Target, ribonuclease P protein component from Bacteria candidate phyla: MLPKEKRLKRQREFIQVYRKGKVCRIDPLTVHALPASDLKVAFVVPKSVGKAVVRNRLKRRLSEAVRLNQDLFQNHHLIFRIEKDALPEKFSQLEELIRKVARGIYDQGPDPHN

Starting nanobody, numbered sequentially along the chain: QVQLQESGGGLVQAGGSLRLSCAASGITLYVSTLAWYRQTPGKQRERIAIIKLSDTTDYVDSVKGRFTISRDDAKNTMYLQMNSLIPEDTAVYYCNLRRSTGGTTLEFWGRGTQVTVSS

Modelled complex:
Amino acid sequence: MLPKEKRLKRQREFIQVYRKGKVCRIDPLTVHALPASDLKVAFVVPKSVGKAVVRNRLKRRLSEAVRLNQDLFQNHHLIFRIEKDALPEKFSQLEELIRKVARGIYDQGPDPHN
Amino acid sequence: QVQLQESGGGLVQAGGSLRLSCAASGITLYVSTLAWYRQTPGKQRERIAIIKLSDTTDYVDSVKGRFTISRDDAKNTMYLQMNSLIPEDTAVYYCNLRRSTGGTTLEFWGRGTQVTVSS
């Protein structure tokens, strides 16, 4: 579990991430990422994905992968949305998925001739 | 605290090779844009090689085909392989790390390492 100070809880902050955040889609994840001075994260699983037990397990697995790899997501408020019950079974594969997400939320490097 | 530490510089004969290393602490290279710069006395610092988040590389014309930038994310280290060195490559070489999000850029520099190519 992420510490309380790193949990995105306030409704206004949640809305800003949805409205203004960059969107990275890598199946089964849709991730909204808004630049910020700190790290705050929320995990969302729509009710259509499954029963509460399934949804809570998906949140818990993804939350643990993000917690162990926080350095990838510094200076963002993020919403990780799990669109279906299809997270990789192996934890190392789950970590690879979030590394791909992380590369998608930063700006690309400058033109070499700038 | 973020630190970048260059190594591998020195004196080499023309036609020779050197490999520069830049080890990072306090920041992961994995989500950063990395570059090598060089500077000769009296001239502005020049970016000579870049590796982007996409792992796309680019080089200035004067080093294309001779220099190769790379990274080893497991060691949190980037490299510059310099082959077929010529006296005009004599300079202080700096590693550079940039991380940009939402138009804000964090930028860090190493202290530099001298490369001297004798004829």

Nothing here was measured: the structures and all effects on binding are computed predictions.

## Trial 1: Y30T/G103E

Binder Y30 in CDR1 packed against the target's helical R99 and R103, with a backbone hydrogen bond to R103. In CDR3, binder G103 hydrogen-bonded through its backbone to target D107. Computed binding went down sharply, and the model could no longer place the nanobody reliably. Losing the ring or bringing a negative charge near D107 could each be responsible.

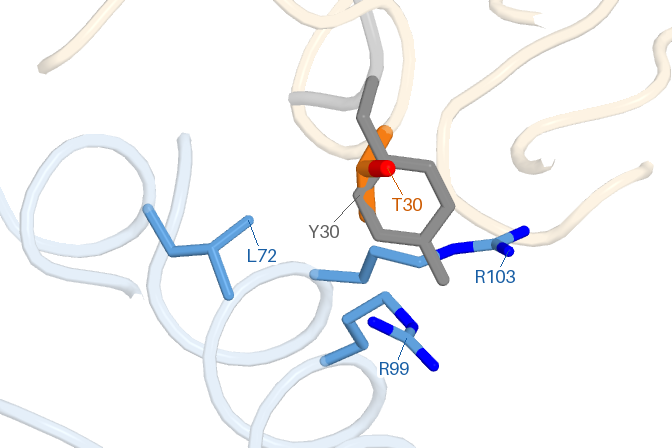
Y30T with target L72, R99 and R103; in close-ups the old side chain is gray, the new one orange and the target blue. Only one of the repeated predictions is pictured each time, with dashes for its possible hydrogen bonds; the text follows the consensus of the predictions, so the two can differ.

## Trial 2: D58V

Binder D58 in CDR2 rested against target P112. The change was predicted to be neutral and was not kept. Valine made no lasting contact, while binder L53 picked up target Q108, so the contact with P112 seemed dispensable.

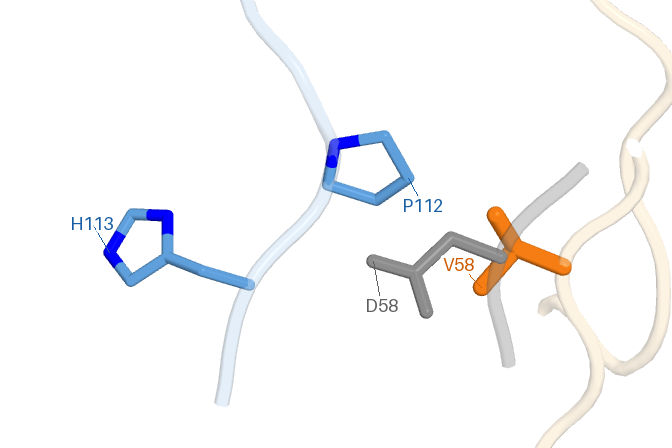
D58V with target P112 and H113.

## Trial 3: L53S

Binder L53 in CDR2 packed on target Y106 and made a backbone hydrogen bond to R103. Predicted affinity decreased. Serine hydrogen-bonded to target Q108 instead, and the salt bridge from binder D55 to target R103 disappeared. A small polar group probably could not replace leucine's hydrophobic contact.

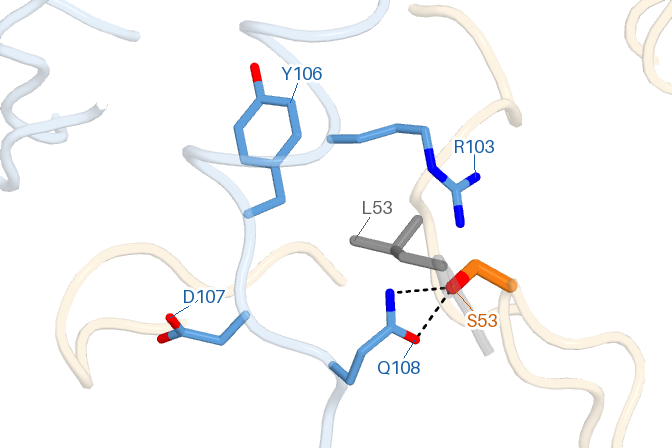
L53S with target R103, Y106, D107 and Q108.

## Trial 4: Y30F

This change removed only the hydroxyl from the binder ring lying against target R99 and R103. Predicted binding was improved, and the variant became the reference. Phenylalanine made the same contacts, so they do not explain the gain; perhaps a plain ring suited the arginines' aliphatic stems better.

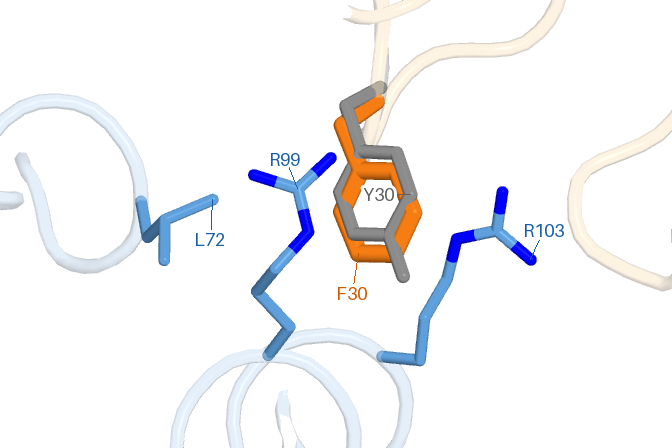
Y30F with target L72, R99 and R103.

## Trial 5: L34P

Binder L34, at the end of CDR1, had no persistent contact with the target. The modelled interface improved, and L34P joined Y30F in the reference. Proline stayed off the target too, but binder R98 gained a hydrogen bond to the target's P110 backbone, and binder R99 gained one to N75. Binder T28 lost its packing on target D71. Proline's restricted backbone may have repositioned the neighbouring CDR3.

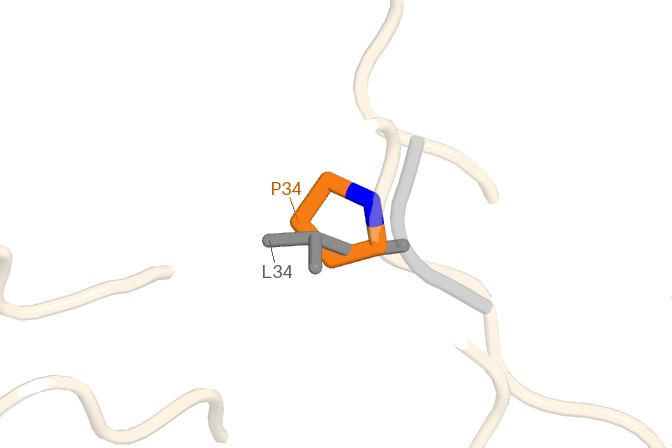
L34P, with no target residue close enough to draw.

## Trial 6: G103S

In this reference, binder G103 no longer touched the target consistently. Computed binding went down. Serine made no stable contact either, and binder T101 lost its hydrogen bonds to target H76 and the I105 backbone. Glycine's flexibility may have helped CDR3 reach them.

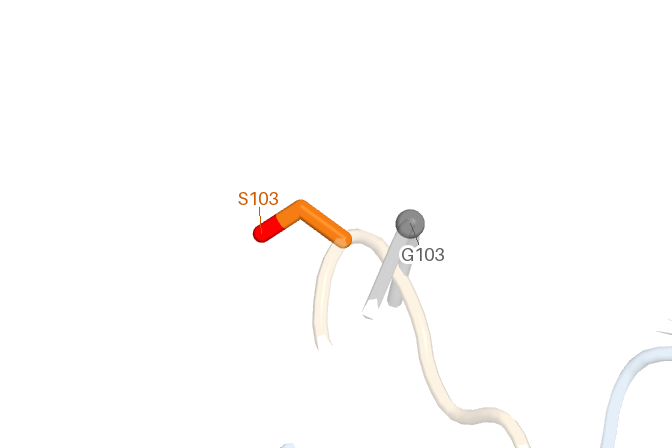
G103S, with no target residue close enough to draw.

## Trial 7: R98N

Binder R98 in CDR3 hydrogen-bonded to the target's P110 backbone and packed on P112. The change was predicted to be deleterious. Asparagine only grazed P110, probably being too short to hold the target's C-terminal tail, and binder T101 again lost its bond to target I105.

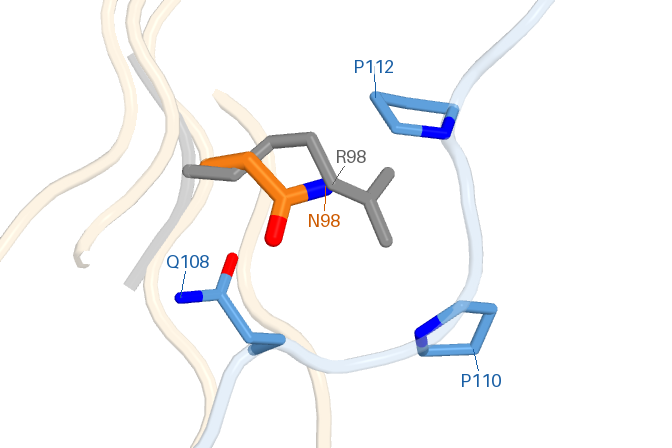
R98N with target Q108, P110 and P112.

## Trial 8: T33S/T105V

Both binder residues were peripheral: T33 in CDR1 brushed target Q108, and T105 in CDR3 brushed G109 and P110. Predicted binding was reduced. S33 formed a hydrogen bond to Q108 and V105 just reached P110, but binder T101 lost its hold on target I105 and Y106. That loss may have outweighed the new bond, though neither change was tested alone.

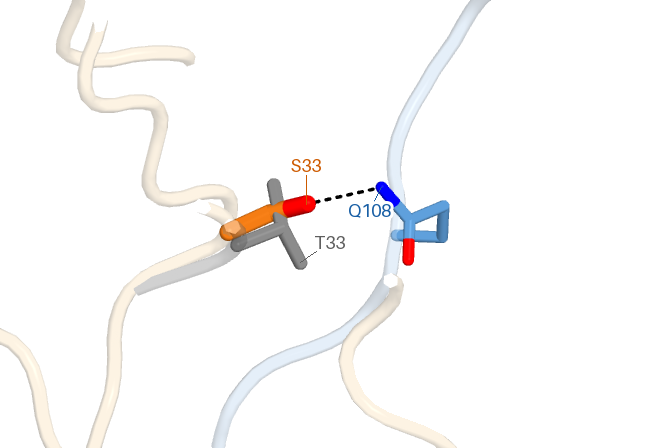
T33S with target Q108.

## Trial 9: T28Y

Binder T28 in CDR1 made only light contact with the target's helical D71 and L72. Predicted affinity decreased steeply. Tyrosine packed on both residues, so the contacts do not account for the drop. This edge of the site may accommodate a large ring poorly.

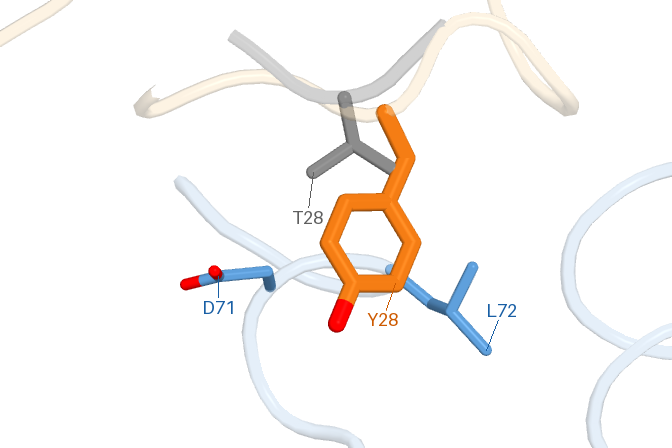
T28Y with target D71 and L72.

## Trial 10: D55E

Binder D55 in CDR2 formed a salt bridge with target R103. The modelled interface deteriorated. Glutamate kept the bridge, yet binder T101 lost its contacts with target I105 and Y106. The extra methylene may have nudged the nanobody out of position.

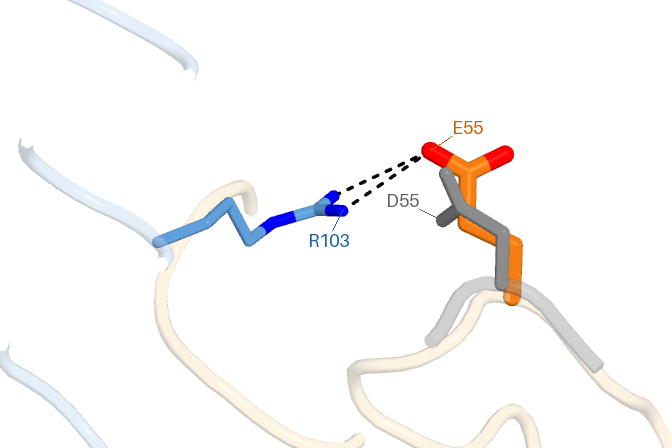
D55E with target R103.

## Trial 11: L53F/T101S

Binder L53 now packed on target R103, Y106 and D107, with backbone hydrogen bonds to R103 and Q108. Binder T101 packed on target P35, H76 and Y106, and hydrogen-bonded to H76 and the I105 backbone. Computed binding went up, and both changes entered the reference.

F53 kept leucine's contacts and added packing on Q108. S101 gave up packing on P35 and H76 but retained both hydrogen bonds, and binder R47 gained contact with target H113. A broader ring and a trimmer hydroxyl-bearing residue plausibly fitted better, but their contributions cannot be separated.

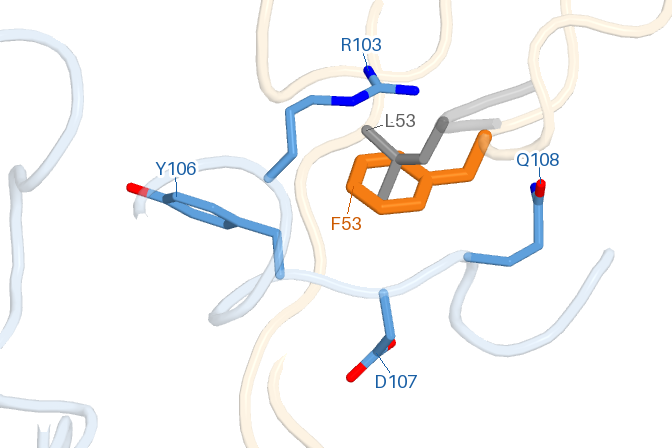
L53F with target R103, Y106, D107 and Q108.

## Trial 12: S101K

Binder S101 lay against target Y106 while hydrogen-bonding to H76 and the I105 backbone. The change was predicted to be strongly deleterious, and no reliable binding arrangement emerged. Lysine was probably too long, and its charge unwelcome, in a spot that had accepted serine and threonine.

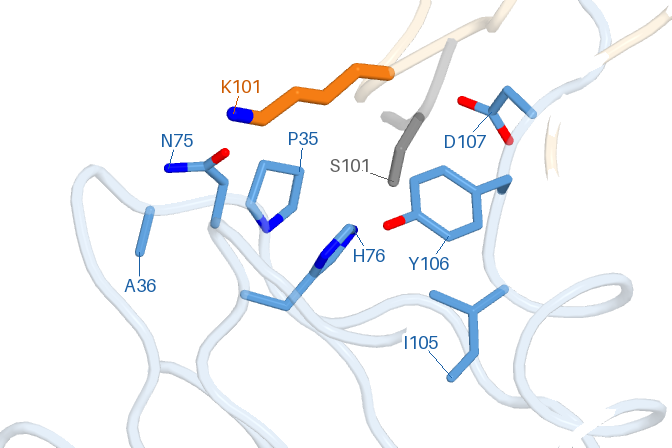
S101K with target P35, A36, N75, H76, I105, Y106 and D107.

## Trial 13: K52Y/S100T

Binder K52 in CDR2 skimmed target Q108, while binder S100 in CDR3 packed on target D107 and shared a main-chain hydrogen bond with it. Predicted binding was greatly reduced. T100 preserved serine's contacts and Y52 packed on target D111 and P112. However, binder Y37 and R47 lost their packing on target H113, and R98 lost its bond to P110. The tyrosine may have displaced the tail, though T100 could also have contributed.

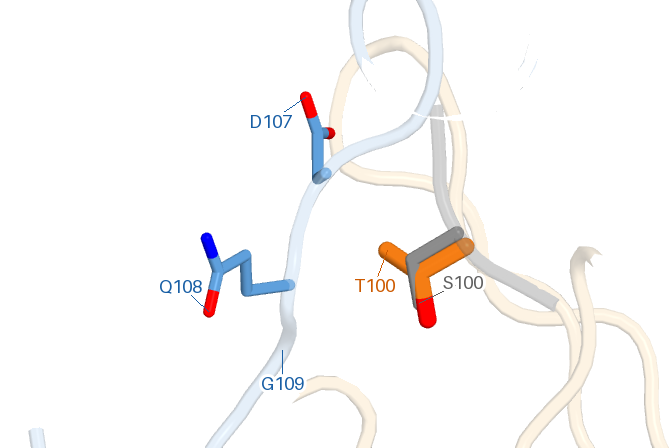
S100T with target D107, Q108 and G109.

## Trial 14: F53K/G102V

Binder F53 covered target R103 and Y106 through Q108, while G102 in the binder's CDR3 hardly touched target P35 and D107. Computed binding went down a long way. The nanobody shifted: K53 reached along the tail, hydrogen-bonding to the backbones of Y106, G109 and P110, and V102 met target A36. Binder R47 lost its salt bridge to target D111. Either a positive charge near target R103 or added bulk in CDR3 might have driven the move.

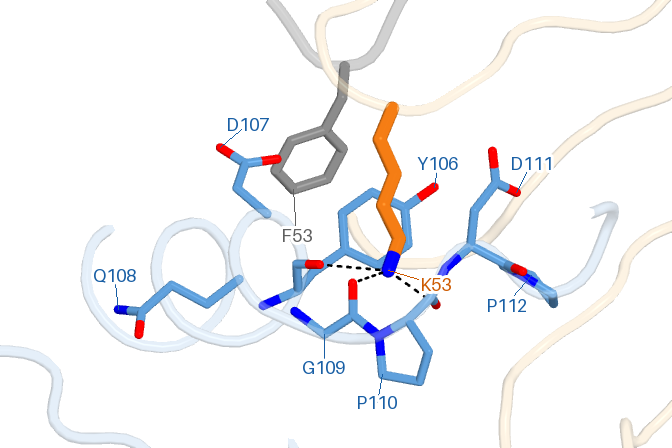
F53K with target Y106 through P112.

## Trial 15: V31T/R99W

Binder V31 in CDR1 packed on target A102 and Y106, and binder R99 in CDR3 packed on Y106 and hydrogen-bonded to N75. The modelled interface deteriorated badly. T31 kept valine's contacts, while W99 packed on N75, H76 and Y106 without the hydrogen bond. CDR3 made new bonds to target D107, but binder R98 let go of P110. A hydroxyl against a nonpolar patch or an indole distorting the loop could each explain the loss.

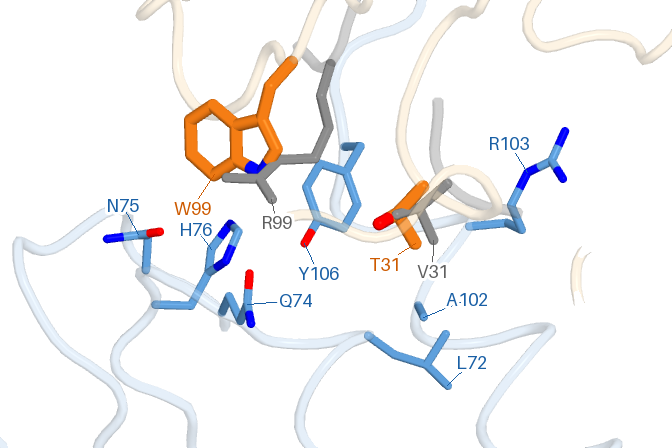
R99W and V31T with target L72, Q74, N75, H76, A102, R103 and Y106.

## Trial 16: F53N

Binder F53 packed across target R103, Y106, D107 and Q108, and its backbone hydrogen-bonded to R103 and Q108. Predicted affinity decreased dramatically. Asparagine packed only on D107 and Q108 and lost both bonds. As with serine, a small polar side chain apparently could not span the surface formed by R103 and Y106.

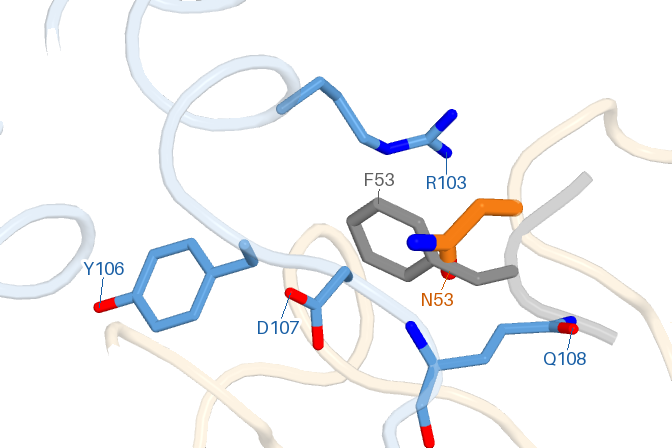
F53N with target R103, Y106, D107 and Q108.

## The best design and what the target favors

The best design came from trial 11 and carried Y30F/L34P/L53F/T101S. Its interface was modelled with confidence, and its predicted binding was greatly improved over the start.

Final sequence: QVQLQESGGGLVQAGGSLRLSCAASGITLFVSTPAWYRQTPGKQRERIAIIKFSDTTDYVDSVKGRFTISRDDAKNTMYLQMNSLIPEDTAVYYCNLRRSSGGTTLEFWGRGTQVTVSS

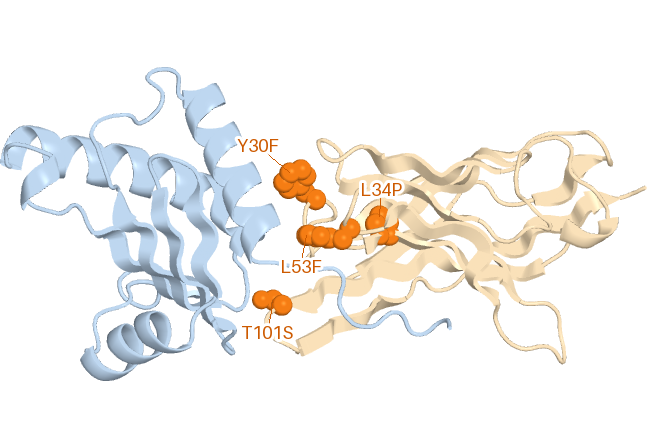
The final complex, with the target pale blue, the binder pale orange and the changed side chains as orange spheres.

The predictions favored hydrophobic cover around target R103 and Y106, supplied by phenylalanines at binder positions 30 and 53 with V31 alongside. Target R103 also paired with an acid at binder 55, where aspartate did better than glutamate.

In CDR3, they favored serine or threonine at 101 to hydrogen-bond with target H76 and I105, the long arginine at 98 to reach P110 and P112, and glycine at 103. Proline at binder 34 helped, apparently indirectly. The best design also used binder R99 against target N75, S100 against D107, and framework Y37 and R47 against the tail, although these were not tested individually.

The changes to avoid, by these predictions, were small polar residues at binder 53, lysine at 101 and tyrosine at 28. Added contacts alone were a poor guide, since several variants gained some and still fell in computed binding, often while loosening the bonds made by binder residues 98 and 101.